# Fitting a minibinder to a bacterial nucleotidyltransferase family protein

How does a helical binder grip a surface where greasy side chains sit among charges and exposed backbone? This site on a bacterial nucleotidyltransferase family protein, made largely of loops, poses that problem. Covering nonpolar groups is generally favorable, but polar groups that lose their water need new partners.

Target sequence: MNLVTAVQALVDAGVDFVIIGGWSAILHGSSFNTNDLDLCFSRRTENLRRLARALAAFHPRLRDLPEDVPFVWDEVTLRNGTIFTLSTDCGAIDLLAEVSGLGGFEEVKASSILVRAFDRDVWTLDLPNLIRAKRAAGREKDLRVLPELEGLLEAEQEE

Starting minibinder, 81 residues: WEEVLKNKRYYAIFISALDKLLIAYREFEDGIPKEVSEKRLEETYREFLEYVSENIPNVDPKLIELMEYVYEWFRRKVRSR

Structure prediction before any mutation:
Amino acid sequence: MNLVTAVQALVDAGVDFVIIGGWSAILHGSSFNTNDLDLCFSRRTENLRRLARALAAFHPRLRDLPEDVPFVWDEVTLRNGTIFTLSTDCGAIDLLAEVSGLGGFEEVKASSILVRAFDRDVWTLDLPNLIRAKRAAGREKDLRVLPELEGLLEAEQEE
Amino acid sequence: WEEVLKNKRYYAIFISALDKLLIAYREFEDGIPKEVSEKRLEETYREFLEYVSENIPNVDPKLIELMEYVYEWFRRKVRSR
């Protein structure tokens, strides 16, 4: 459970990513509790190289793939996929090239704000688009947090 | 399985098909109905077989065996829940 280390490594390597999901909610002040880090990442070639290098030291593995099936963490693998549900030495990290309700990385980044967290500057979804993404995902846990997020949004707008 | 995936074309085909299986499985974990998830997994596997049949003469049968193993793995995970 050392997700701070992973985020710092990604920022320090110049990886282009946006924090989404439960951690995005936490960054907006939610009392939501999560053990997973969800990130949206750019599929540009240089970013895939940086991403592969940044996480290599944490020995990423697809957590849902049988252990006897080869999995190679490298740029080629990242180029051929759009979702990577990883187990790492820093914990569970899910990498998504696209976010339901929002689109690909460019759309996600355009819907993001820069915040100070993890002793770094990081991008995360703005609150309206975090709500849109959670509503589009429609999972019970996402729907359960929506009233809190909608309340946080109302408080911002009343300022 | 390592030997068959040293072929770069086979590796790319395998990872691309695996990606679609992972998408279907994540949607299942996110709450899509079991029957829908099973259908999507099966459709992905069938599309892989069709692609290989149409595009790769004399394919190493180990590529097909590997993909079937992974497909069955995800199918069992969906059925067990």

The structures and binding effects here are model predictions, so experiments might show something different. Each variant is compared with the template, the best design so far. Residues belong to the binder unless marked as the target's.

## A12W + F74D

Where A12W + F74D is made, predicted affinity slips. On helix 2, tryptophan reaches target V76 and N80, where alanine only grazed the latter. On helix 4, aspartate replaces a ring lying against target D64, bringing negative charges together. Repulsion is a plausible cost, though neither substitution is tested alone.

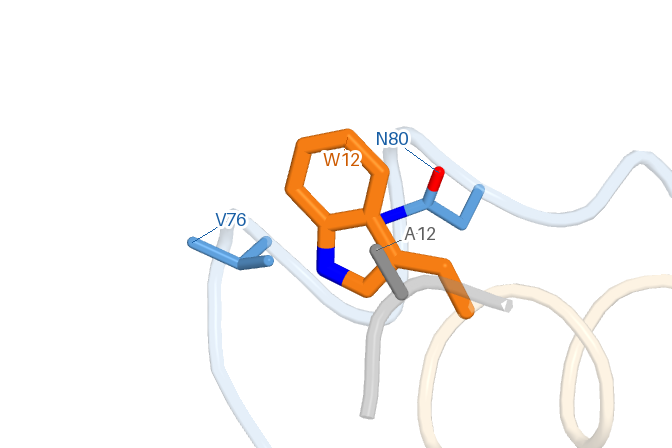
A12W beside target V76 and N80, with the old side chain gray, the new one orange and target residues blue. Throughout, dashed lines are the polar contacts of just the one model drawn; the text counts only contacts that most of the models share.

## Y69H

In the Y69H variant, predicted recognition of the target is about equal to the template's. Histidine on helix 4 keeps the hydrogen bond to target D68 while giving up packing against target P66 and V69, which suggests that this packing is dispensable. The template keeps tyrosine.

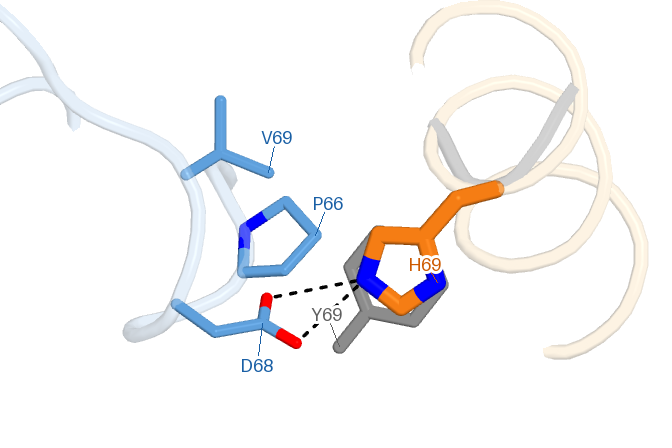
Y69H with target P66, D68 and V69.

## R26N

R26N has little effect on modelled binding. Arginine on helix 2 rests on target I83 and pairs with target D94, but also lies near the positive target R139. Asparagine hardly reaches the surface, so lost attraction and relieved repulsion may cancel. R26 stays.

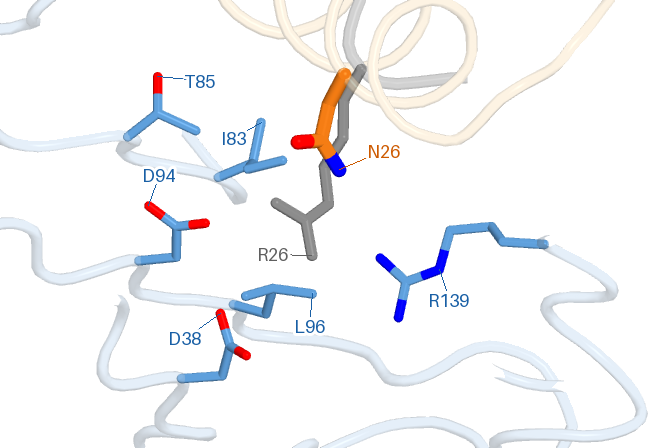
R26N with target I83, T85, D94 and R139.

## W1L + Y69L

With W1L + Y69L, computed affinity falls sharply. The N-terminal tryptophan covered target V69 and P70, whereas leucine finds no stable partner. L69 still touches target P66 but cannot hydrogen-bond to target D68, as tyrosine and histidine do. Either loss, or both, could be responsible.

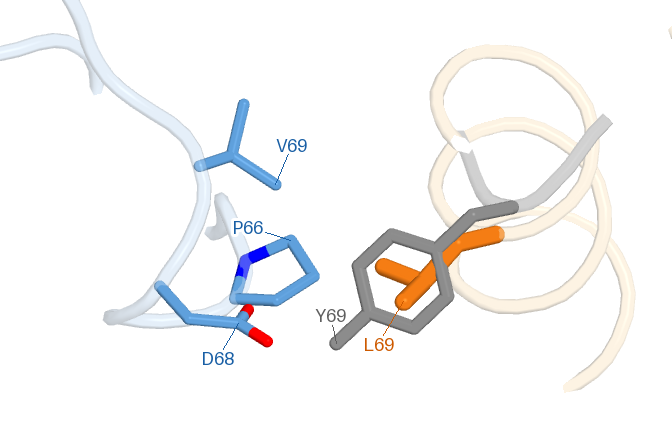
Y69L with target P66, D68 and V69.

## A12E + D19E

In the A12E + D19E variant, predicted recognition is poorer than in the template. E12 settles against target N80. Further along helix 2, E19 keeps a hydrogen bond to target T82 but loses aspartate's bonds to the backbone of target T82 and I83. The extra methylene may misplace an otherwise identical charge.

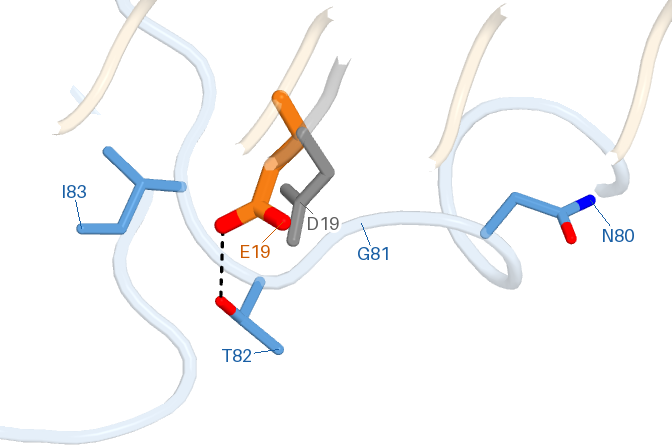
D19E with target N80, G81, T82 and I83.

## L66Y

L66Y greatly weakens predicted binding. Leucine on helix 4 sits against target V69, and a bulky phenol may not fit there. The variant cannot be placed reliably on the target, so its contacts offer no test of that idea.

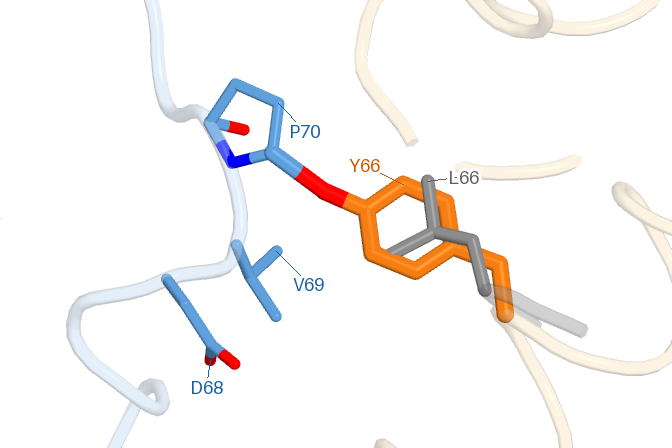
L66Y with target D68, V69 and P70.

## E2D

Where E2D is made, expected affinity is essentially preserved. The shorter acid on helix 1 largely withdraws from target P70, suggesting that this contact matters little. Elsewhere, Y11 gains a hydrogen bond to the backbone of target V72, and Y25 leaves target D64. The template is unchanged.

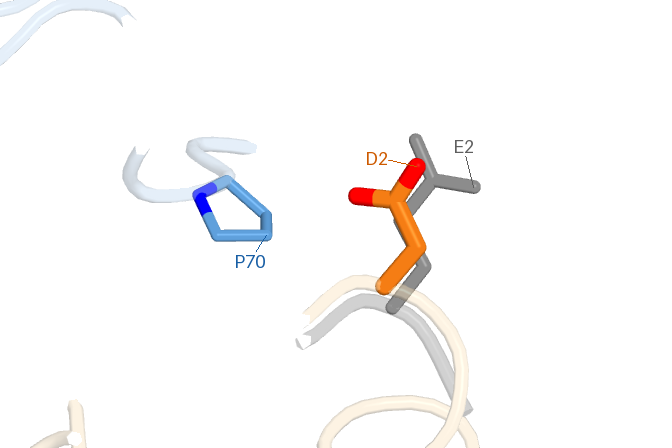
E2D with target P70.

## I15M

In the I15M variant, predicted recognition is improved over the template. Both side chains extend from helix 2 to target N80, so the contacts do not explain the gain. Flexible, unbranched methionine may fit more comfortably, and it generally favors a helix more than isoleucine does. I15M joins the template.

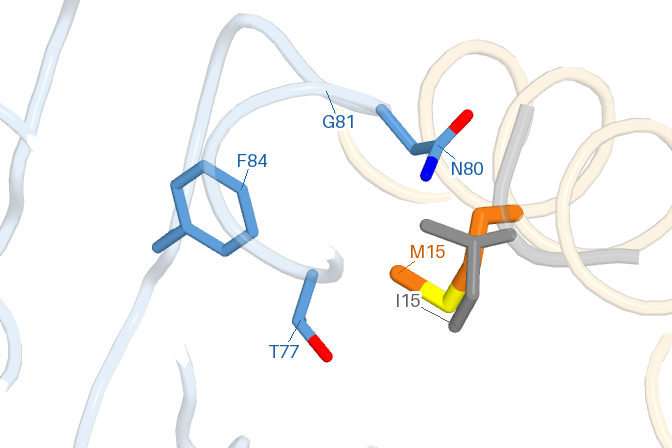
I15M with target T77, N80, G81 and F84.

## L66V

L66V leaves modelled binding about the same. Valine is smaller than leucine yet still meets target V69. Given the result with tyrosine, this position appears to suit a compact aliphatic group that reaches its partner. Leucine is retained.

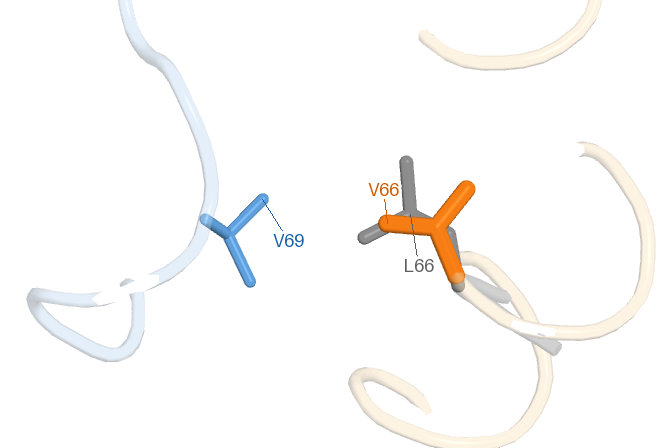
L66V with target V69.

## K77H

Where K77H is made, predicted affinity drops. Lysine on helix 4 forms a salt bridge with target D64, while histidine, shorter and mostly neutral, makes no lasting contact. The lost charge pair is the likely cost, although F14 also parts from target V69.

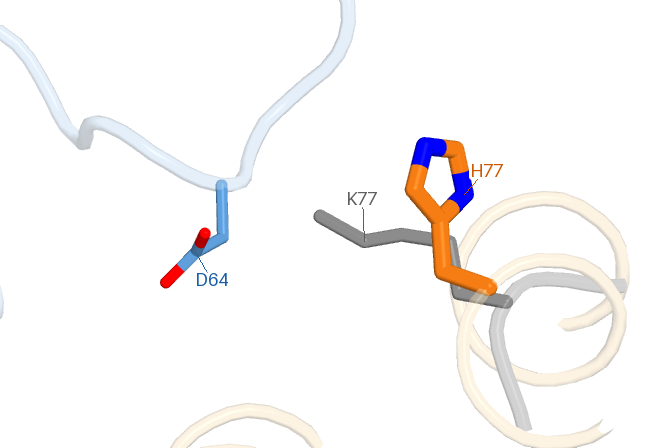
K77H with target D64.

## D30W

In the D30W variant, computed recognition is poorer than in the template. Tryptophan on helix 2 still lies against target R139 but cannot form aspartate's salt bridge with it. The penalty may reflect the missing charge, the added bulk or both.

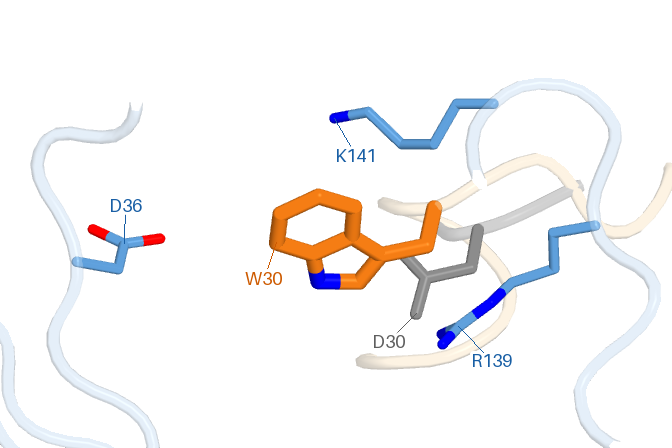
D30W with target D36, R139 and K141.

## R26K + L66A

R26K + L66A severely weakens predicted binding. Lysine preserves the contact with target I83 and the salt bridge to target D94, though it approaches the positive target R63. Alanine no longer reaches target V69. Since position 26 tolerated asparagine, excessive trimming at 66 is the likelier cause, but the pair cannot establish that.

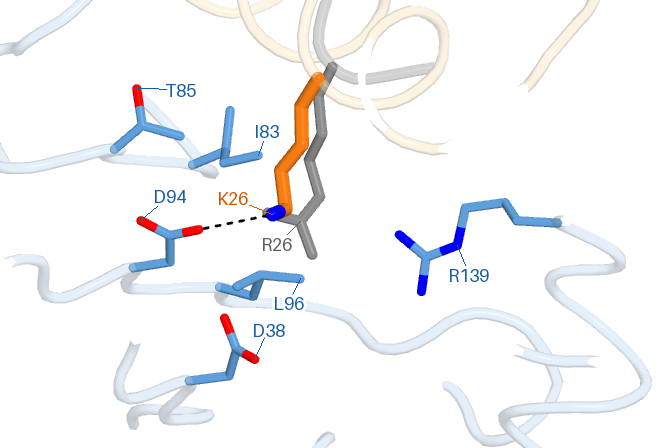
R26K with target I83, T85, D94 and R139.

## D19Q

Where D19Q is made, modelled affinity declines. Glutamine still bonds to the backbone of target T82 and I83, but loses the packing and side-chain hydrogen bond at target T82. Glutamate and glutamine each keep only part of aspartate's network, suggesting that the shorter side chain has the geometry this turn needs.

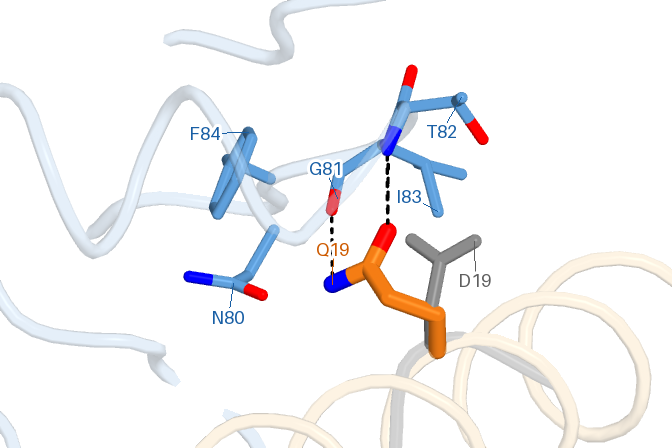
D19Q with target G81, T82 and I83.

## I23P

In the I23P variant, predicted recognition falls below the template's. Proline touches target I83 as isoleucine did, but R26 loses its hold on that residue. Lacking a backbone amide hydrogen, proline probably distorts helix 2 and shifts its neighbors.

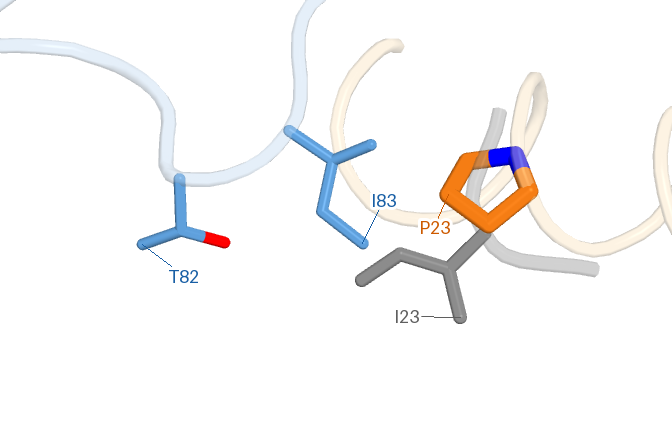
I23P with target T82 and I83.

## Y11R + S16R

Y11R + S16R improves predicted binding. On helix 2, R11 gives up tyrosine's contacts with target T77, stays against target V76, reaches target V72 and forms a salt bridge with target D74. R16 packs against and hydrogen-bonds to target N80, which serine only brushed. Nearby, K8 now meets target V76 and M15 meets target T77.

Arginine's nonpolar stem and charged tip seem well matched to this mixed surface. The credit cannot be divided, and both substitutions enter the template alongside I15M.

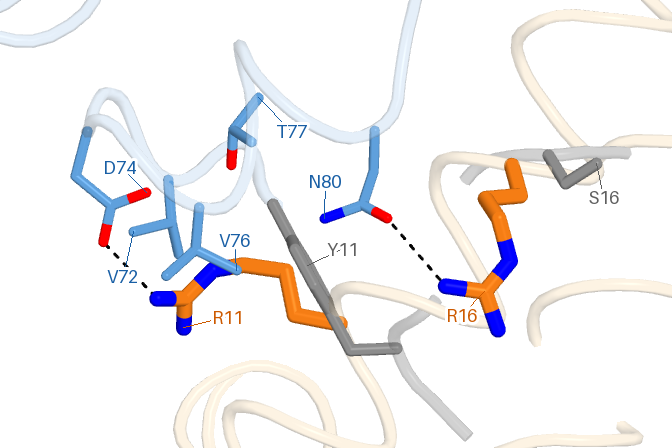
Y11R + S16R with target V72, D74, V76, T77 and N80.

## E2Q + D30S

With E2Q + D30S, expected affinity holds about level. Glutamine keeps the contact with target P70, while serine only skims target A137 and R139. In this template D30 already touches target R139 without a salt bridge, which may explain why its charge is expendable. Neither substitution is kept.

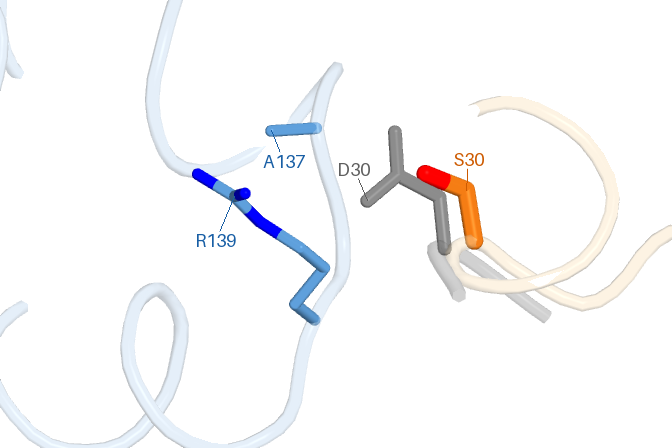
D30S with target A137 and R139.

## R11M + A12E

In the R11M + A12E variant, predicted recognition is far poorer than in the template. Methionine loses the salt bridge to target D74 and the packing against target V72 and V76, while E12 scarcely reaches target N80. K8 and M15 also lose their recently gained contacts. This supports a role for R11, although A12E appeared in an earlier unfavorable pair and may share the blame.

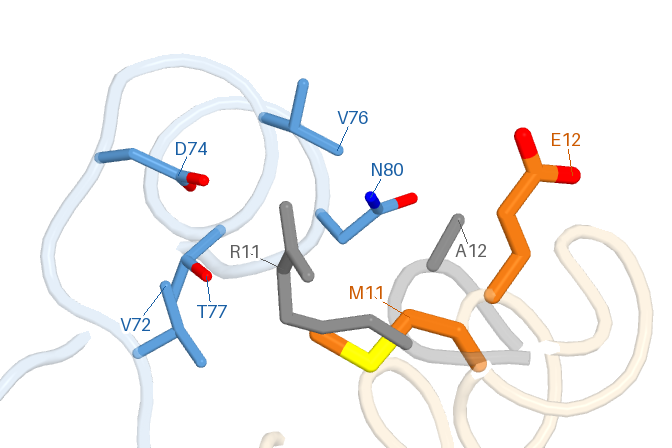
R11M + A12E with target V72, D74, V76, T77 and N80.

## The final design: Y11R + I15M + S16R

The best design carries Y11R + I15M + S16R. It is predicted to bind far better than the starting design, and its interface is modelled with confidence.

Final sequence: WEEVLKNKRYRAIFMRALDKLLIAYREFEDGIPKEVSEKRLEETYREFLEYVSENIPNVDPKLIELMEYVYEWFRRKVRSR

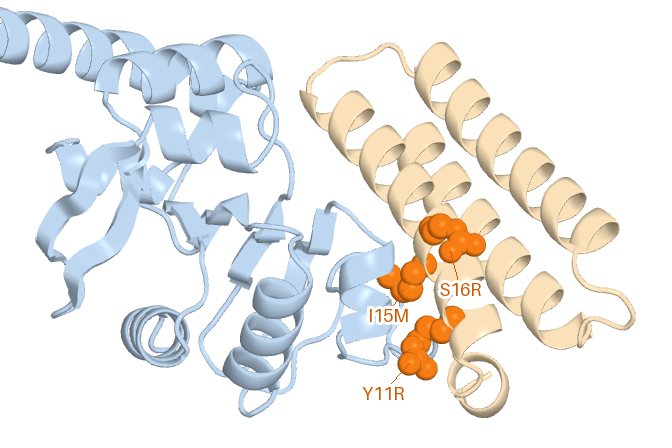
The final complex, with the target pale blue, the binder pale orange and the side chains from Y11R + I15M + S16R as orange spheres.

## What this target wants from a binder

Along helix 2, the predictions favor methionine at 15 and arginines at 11 and 16 together, facing the target stretch from V72 to N80. They also favor aspartate at 19, bonding to target T82 and the adjacent backbone.

Nonpolar contacts cover the target loop from L62 to P70, through W1, L5, L18, L22 and helix 4. Position 66 suits leucine or valine, and position 69 suits tyrosine or histidine, both able to hydrogen-bond to target D68. Lysine is preferred to histidine at 77, although its salt bridge is not seen in the final model. Positions 2, 26 and 30 accept some small or neutral polar replacements.

The predictions disfavor large aromatics at 30 and 66, longer side chains at 19, and proline at 23. Less certainly, because the evidence comes from paired substitutions, they argue against leucine at 1 or 69, tryptophan or glutamate at 12, alanine at 66, and an acid at 74 beside target D64.